The target is a eukaryotic protein containing a cleavage/polyadenylation specificity factor A subunit C-terminal domain.

Target sequence: MEKKKLLRKCENKHIPNLIVNIQAMGRRIFVADVQESIYMVRYKKHENQLIIFADDTHPRWITCTSVLDYDTVATADKFGNIGIVRLPPNTTDDVDEDPTGNKSLWDRGLLNGASQKADTIATFHVGETVTWLQKATLIPGGWESLIYTTVSGSVGVLVPFTSHEDHDFFQHLEMHMRSENSPLCGRDHLSFRSYYYPVKNVIDGDLCEQYNSLEPSKQKSIAIDLERTPAEVSKKLEDIRTRYAF

Starting minibinder: GSRRSRRFFPDDGDDFLLFGSDLKEFIENAIRVARRNAPDLSDDEFDAFARQFLRRLRPILDAARRRR

Co-folded model of the target and the binder:
Amino acid sequence: MEKKKLLRKCENKHIPNLIVNIQAMGRRIFVADVQESIYMVRYKKHENQLIIFADDTHPRWITCTSVLDYDTVATADKFGNIGIVRLPPNTTDDVDEDPTGNKSLWDRGLLNGASQKADTIATFHVGETVTWLQKATLIPGGWESLIYTTVSGSVGVLVPFTSHEDHDFFQHLEMHMRSENSPLCGRDHLSFRSYYYPVKNVIDGDLCEQYNSLEPSKQKSIAIDLERTPAEVSKKLEDIRTRYAF
Amino acid sequence: GSRRSRRFFPDDGDDFLLFGSDLKEFIENAIRVARRNAPDLSDDEFDAFARQFLRRLRPILDAARRRR
Repeated sequence: MEKKKLLRKCENKHIPNLIVNIQAMGRRIFVADVQESIYMVRYKKHENQLIIFADDTHPRWITCTSVLDYDTVATADKFGNIGIVRLPPNTTDDVDEDPTGNKSLWDRGLLNGASQKADTIATFHVGETVTWLQKATLIPGGWESLIYTTVSGSVGVLVPFTSHEDHDFFQHLEMHMRSENSPLCGRDHLSFRSYYYPVKNVIDGDLCEQYNSLEPSKQKSIAIDLERTPAEVSKKLEDIRTRYAF
Repeated sequence: GSRRSRRFFPDDGDDFLLFGSDLKEFIENAIRVARRNAPDLSDDEFDAFARQFLRRLRPILDAARRRR
């Protein structure tokens, strides 16, 4: 006997186009459609059913995805955009197959999507094609980060904040650093990103780290506004790299 | 609530800090950080740690090559 036997348990045929990626986490299955972004599917073991209980509010031409947690998925599209979508806290995956009588419309192909929608919580334009996107822990027992790679061989690391205080600190530091770094003639890459695609909830860590290259008087001026010493600012920057091992 | 996986955002935040580099610089920085965080390891223990880091990174690099 050379082959293992696979048995079909159940199916759902309401994903409208081509599936690009599938990832499961517990009872949830996150299905990326090539044109319609993410569908969130619940497997109901007792009923042996796959039920689409939520989807995205926007079409996305997805090339790759990574599930970040039970409620959150990272996506990359063919235009070089990364978008993070999250189910609102009031979302339930314990839905009936036909709680409103819409099943006949679903079966006839007259409805697409779901009534519950995920929100875009973070977004930015990478500036080139993303080749891969993956949640990873780079050291044993370490903290998770989101990693992407690009066609030019670049690696990007997206690090979640551990506290509101850290977010406020780095947000204000980034603001100061934008004031210190004059754009190149006609080529401000940070302004270029926001011009084509609004940056949402992403802070430029590379720009923040340029703090370490400022002259001492500017370092001191910025640190005072952040209610820190220059050494403390540099330490907070170093602590991020230490925590995530990159 | 129900039993769920660990949240990616520890305090239900929605924000990221973004860093970038080329691949060689990324690996070199990560190894340098690991050495600094584990100063008591012998050279052999650190080499084992670095191999674990590269083992975790390798699937990402392999997937990226397949997409090129």

All complex structures here are predictions, and effects on binding are computed from them rather than measured.

## Variant 1

The starting design, the first template, receives p.Phe19Trp + p.Ala30Phe. In the binder's strand, Phe19 lies against target Gly205, Glu209, Ile240 and Phe246, while Ala30 in its first helix also meets Phe246. The pair is predicted to impair binding. Trp19 trades Glu209 and Ile240 for Arg241, and Phe30 only grazes Leu138. Added bulk may fit poorly here, though neither mutation can be blamed individually.

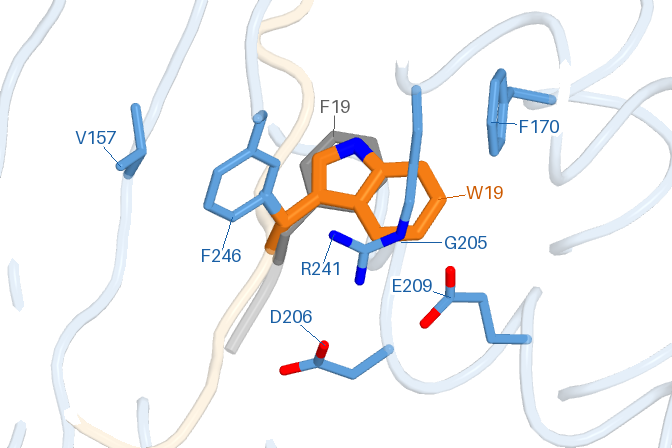
The p.Phe19Trp site near target Gly205, Glu209 and Phe246, with the old side chain gray, the new orange and target residues blue. Here and below, any dashes link polar atoms that lie close in one sampled model; the text goes by what most predictions agree on, which may be fewer bonds.

## Variant 2

Both mutations in p.Phe26Trp + p.Ala30Val fall in the first helix. Phe26 touches target Leu138, Val155, Val157 and Phe246, the last shared with Ala30. The modelled interaction gets weaker. Trp26 reaches Ile147 but leaves Phe246, which Val30 still touches. Enlarging both residues may disturb their fit against this hydrophobic patch.

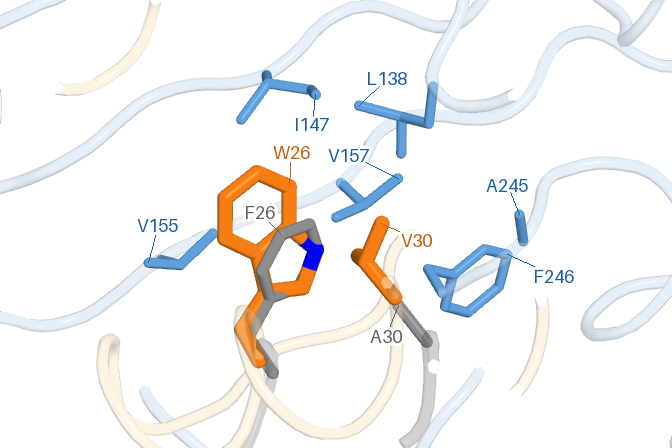
The p.Phe26Trp + p.Ala30Val sites with target Leu138, Ile147 and Phe246.

## Variant 3

In the second helix, p.Arg56Lys replaces an arginine that hydrogen-bonds to the backbone of target Thr137 and lies along Leu138, Ile139 and Pro140. The variant is a poorer predicted binder. Lys56 retains only Leu138, suggesting that arginine's reach and broad guanidinium group matter beyond its charge.

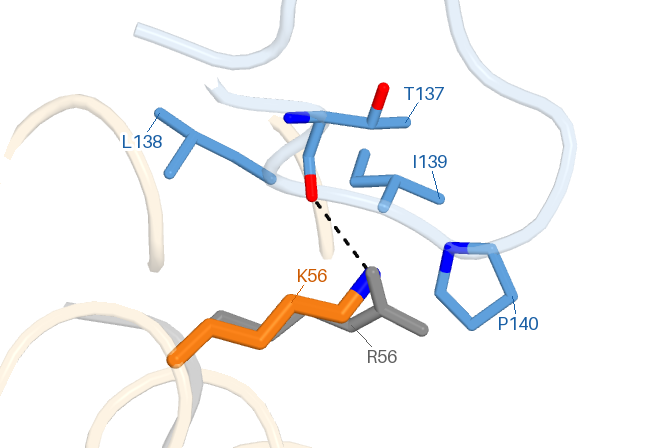
The p.Arg56Lys site beside target residues Thr137 to Pro140.

## Variant 4

The strand mutation p.Leu18Val alters a side chain contacting target Phe124, Tyr148, Leu158 and Val202. It is predicted to improve binding and is carried forward. Val18 gives up Tyr148 but keeps the others, along with backbone hydrogen bonds to Ile203 and Gly205. Valine's preference for β-strands may support this pairing.

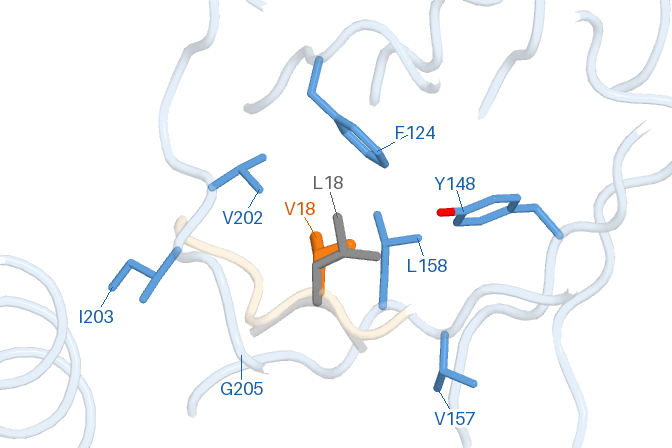
The p.Leu18Val site among target Phe124, Tyr148, Leu158 and Val202.

## Variant 5

Ser21, which p.Ser21Leu replaces, ends the binder's strand with a backbone hydrogen bond to target Val155. The modelled interaction gets much weaker. Leu21 keeps that bond and reaches Phe246, but binder Leu23 loses its backbone bond to target Gly153. The larger side chain may distort the turn into the first helix.

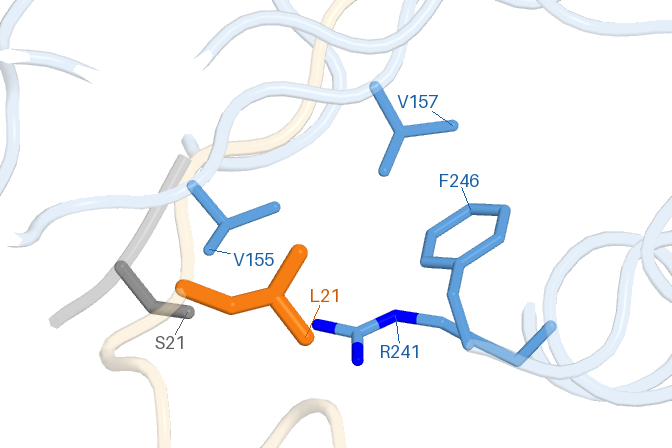
The p.Ser21Leu site near target Val155 and Phe246.

## Variant 6

With p.Val18Phe, an aromatic ring replaces the strand valine that meets target Phe124, Leu158 and Val202. Binding is predicted to be impaired. Phe18 adds Tyr148, His189 and a backbone bond to Asp206, while losing Val202. Since valine also outperforms leucine, compactness and strand preference seem to count for more here than extra contacts.

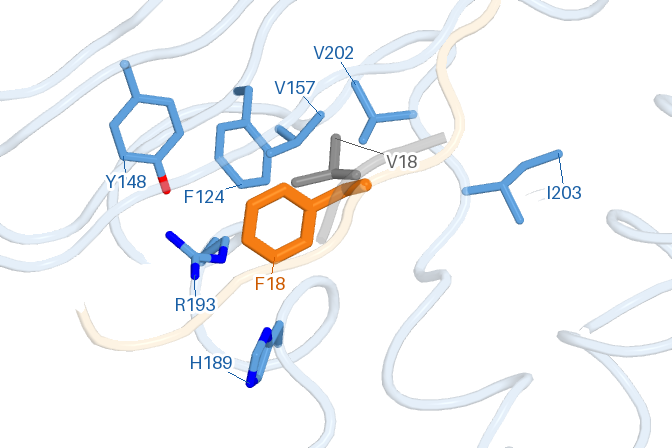
The p.Val18Phe site with target Phe124, Tyr148, His189 and Val202.

## Variant 7

At the start of the strand, p.Phe16Ala removes a ring nestled among target Ile84, Ala122, Leu158 and Pro160. This gives a poorer predicted binder. The binder repositions, and Ala16 sits by Phe161, His167 and Asn201, its backbone bonded to Phe161 instead of Asn201 and Ile203. The ring probably anchors the strand's register.

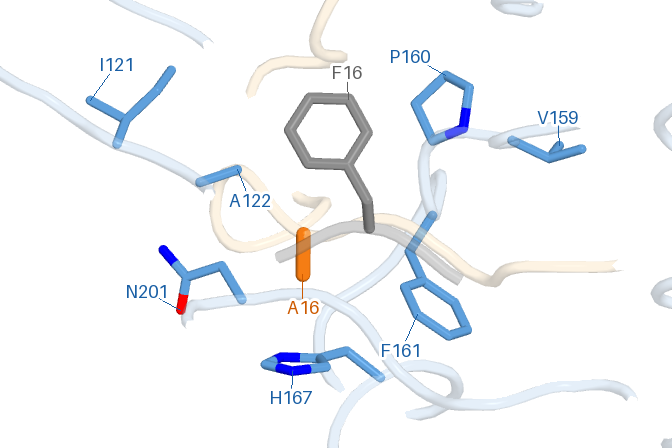
The p.Phe16Ala site near target Ala122, Phe161, His167 and Asn201.

## Variant 8

Arg36 in the first helix forms a salt bridge with target Glu238, and p.Arg36Ile removes its charge. The modelled interaction weakens. Ile36 still touches Glu238 but cannot pair with its carboxylate, which likely explains the loss.

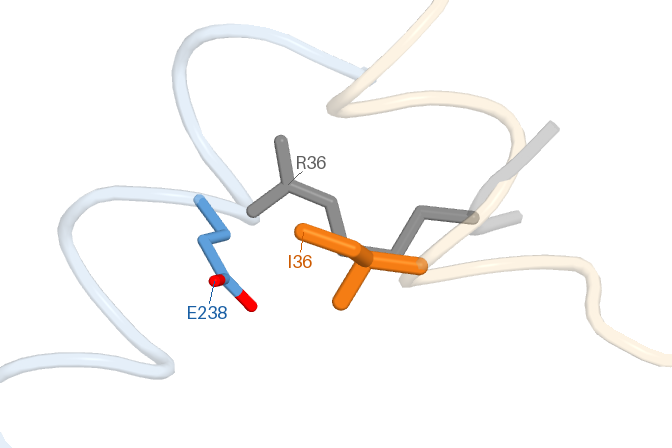
The p.Arg36Ile site opposite target Glu238.

## Variant 9

In the second helix, p.Phe49Tyr adds a hydroxyl to a ring resting against target Ile139. The result is a better predicted binder and becomes the template. Tyr49 has no consistent target contact in this model, while binder Phe16 gains target Val202 and binder Asn29 gains target Phe246. The contacts offer no clear explanation for the improvement.

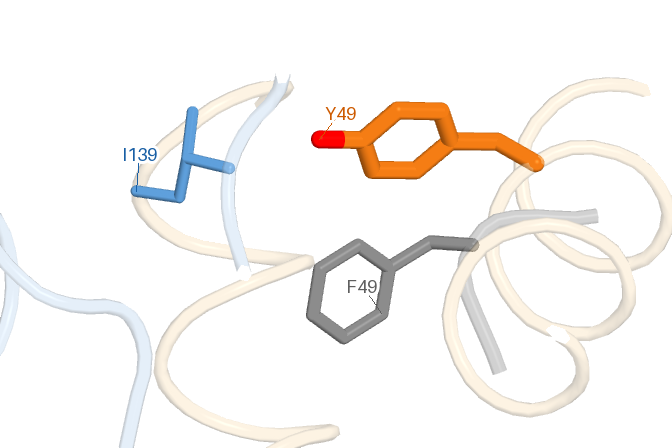
The p.Phe49Tyr site near target Ile139.

## Variant 10

The mutation p.Phe19Tyr hydroxylates the strand residue that now contacts target Gly205, Glu209, Arg241 and Phe246. It is predicted to impair binding. Tyr19 keeps these neighbours and adds Ile240, so lost packing at this position is not the explanation. Burying a hydroxyl without a hydrogen-bond partner may be costly.

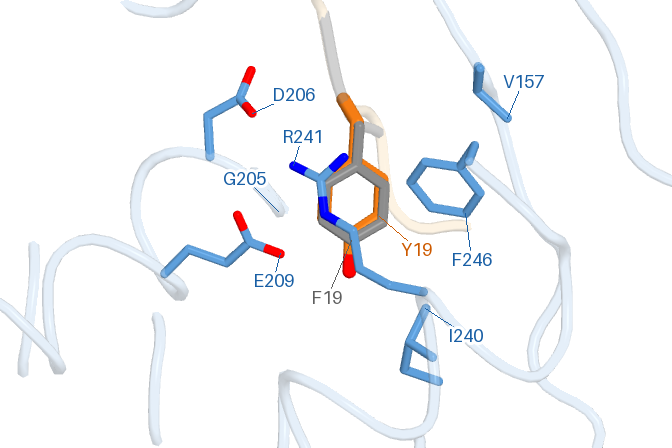
The p.Phe19Tyr site among target Glu209, Ile240, Arg241 and Phe246.

## Variant 11

In p.Gly20Ser + p.Ala64Gly, the strand's Gly20 has a backbone hydrogen bond to target Asp206, and the second helix's Ala64 touches target Thr149. The modelled interaction gets stronger, and both mutations enter the template. Ser20 preserves the bond, Gly64 only brushes Thr131, Trp132 and Thr149, and binder Phe19 regains target Ile240. Serine may steady the strand, or glycine may let the helix settle, but their effects cannot be separated.

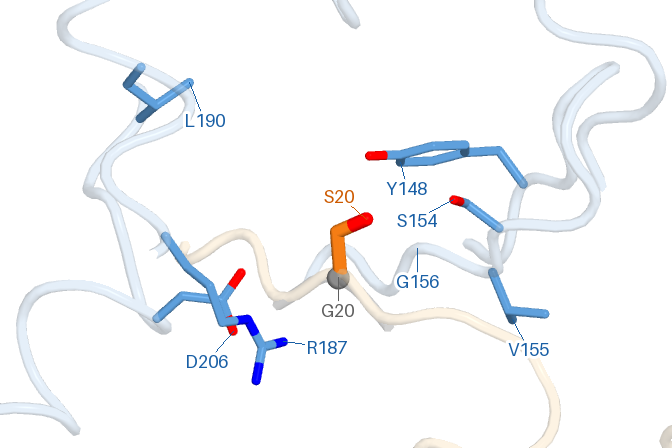
The p.Gly20Ser site near target Tyr148, Gly156 and Asp206.

## Variant 12

In the N-terminal loop, p.Arg4Ile replaces a residue with no persistent target contact in the template. Predicted binding is essentially unchanged, and the mutation is not retained. Ile4 makes only glancing contact with target Met25, consistent with a peripheral position.

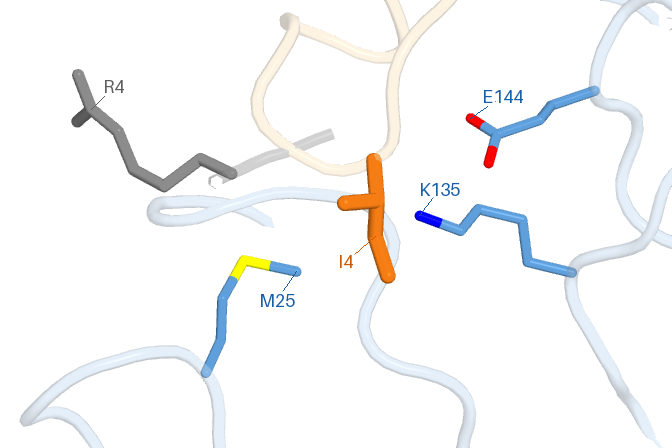
The p.Arg4Ile site near target Met25, with the old binder superimposed on the new pose.

## Variant 13

The strand's Leu17, changed by p.Leu17Thr, contacts target Phe161, Phe170, Ile203 and Ile240 and pairs with the Val159 backbone. The variant is a poorer predicted binder. Thr17 keeps that pairing and hydrogen-bonds to the backbones of Ile203 and Gly205, but no longer reaches Phe170 or Ile240. Polar bonds apparently do not make up for an underfilled hydrophobic pocket.

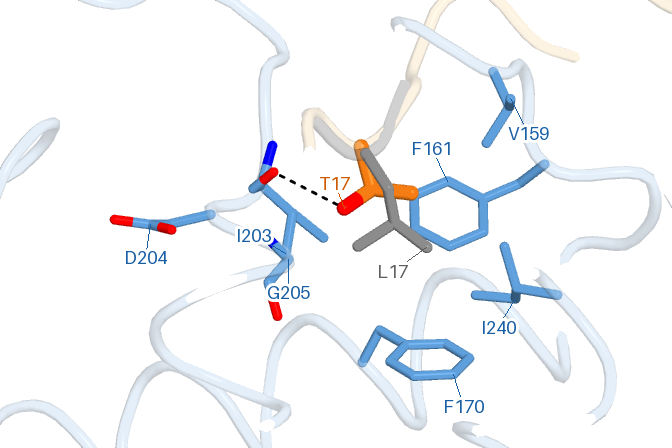
The p.Leu17Thr site among target Phe161, Phe170, Ile203 and Ile240.

## Variant 14

With p.Phe16Leu, an aliphatic side chain replaces the ring contacting target Ile84, Ala122, Phe124, Leu158, Val159 and Val202. The mutation is predicted to impair binding severely. As with alanine, the binder shifts and residue 16 pairs with the Phe161 backbone, leaving its pocket. Hydrophobicity alone seems insufficient to hold the register, although the contacts do not show why leucine costs more than alanine.

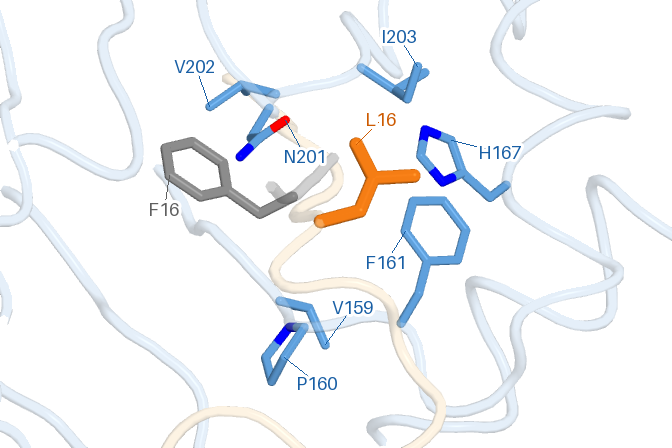
The p.Phe16Leu site near target Phe161, His167, Asn201 and Ile203.

## Variant 15

In the strand, p.Phe19Met substitutes a flexible chain for the ring touching target Val159, Gly205, Glu209, Ile240, Arg241 and Phe246. The modelled interaction gets weaker. Met19 keeps its backbone bond to Val157, but its packing shrinks to Arg241 and Phe246. Taken with the tyrosine result, this suggests a site suited to a flat, nonpolar ring.

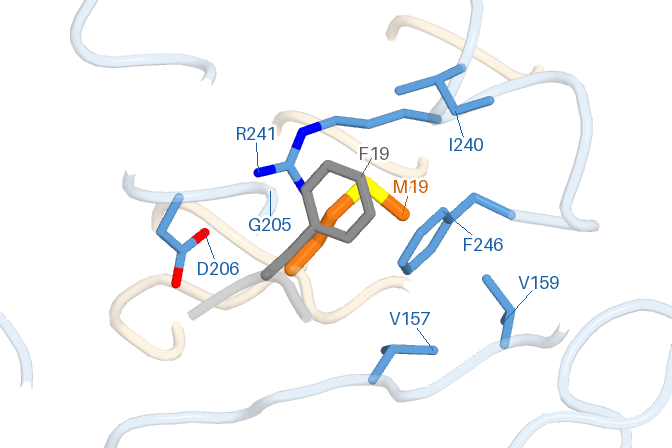
The p.Phe19Met site with target Ile240, Arg241 and Phe246.

## Variant 16

The mutation p.Leu17Pro affects the strand residue that bonds to the target Val159 backbone and fills the pocket by Phe170 and Ile240. It yields a far poorer predicted binder. The binder moves, leaving Pro17 against Phe161 and His167. Proline lacks an amide hydrogen and restricts the backbone, which probably breaks the original strand pairing.

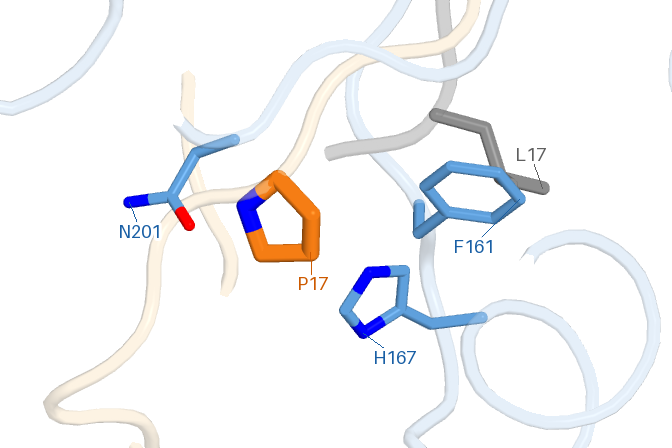
The p.Leu17Pro site near target Phe161, His167 and Asn201, with the old binder overlaid on the new pose.

## Final design

The best design is variant 11, carrying p.Leu18Val + p.Gly20Ser + p.Phe49Tyr + p.Ala64Gly. It is a far better predicted binder than the starting design, with a confidently modelled interface.

Final sequence: GSRRSRRFFPDDGDDFLVFSSDLKEFIENAIRVARRNAPDLSDDEFDAYARQFLRRLRPILDAGRRRR

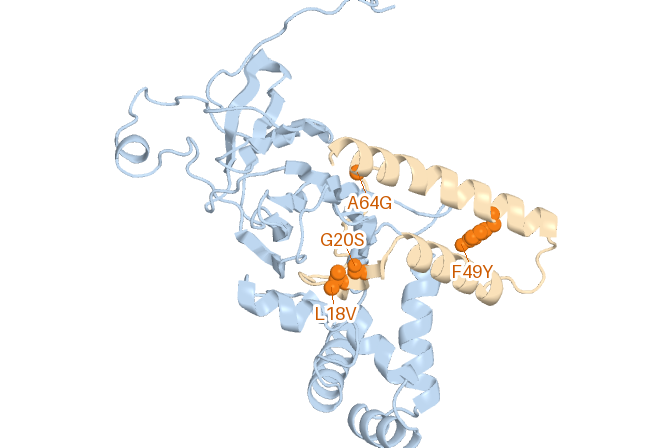
The final complex, with the target pale blue, the binder pale orange and side chains that differ from the start as orange spheres.

## What the target wants

The predictions favor a binder strand, residues 16 to 21, whose backbone pairs with target Val155 to Val159 on one side and Asn201 to Gly205 on the other. Its preferred side chains are an anchoring phenylalanine at 16, a pocket-filling leucine at 17, a compact valine at 18, phenylalanine at 19 and a small serine at 21.

In the helices, they favor Arg36 opposite target Glu238 and Arg56 along the target's Thr137 to Pro140 loop. Tyr49 helps for unclear reasons, Ser20 and Gly64 are supported only as a pair, and position 4 tolerates isoleucine.

The models argue most strongly against leucine at binder positions 16 or 21 and proline at 17. They also disfavor alanine at 16, threonine at 17, phenylalanine at 18, tyrosine or methionine at 19, and enlarging position 30 together with 19 or 26.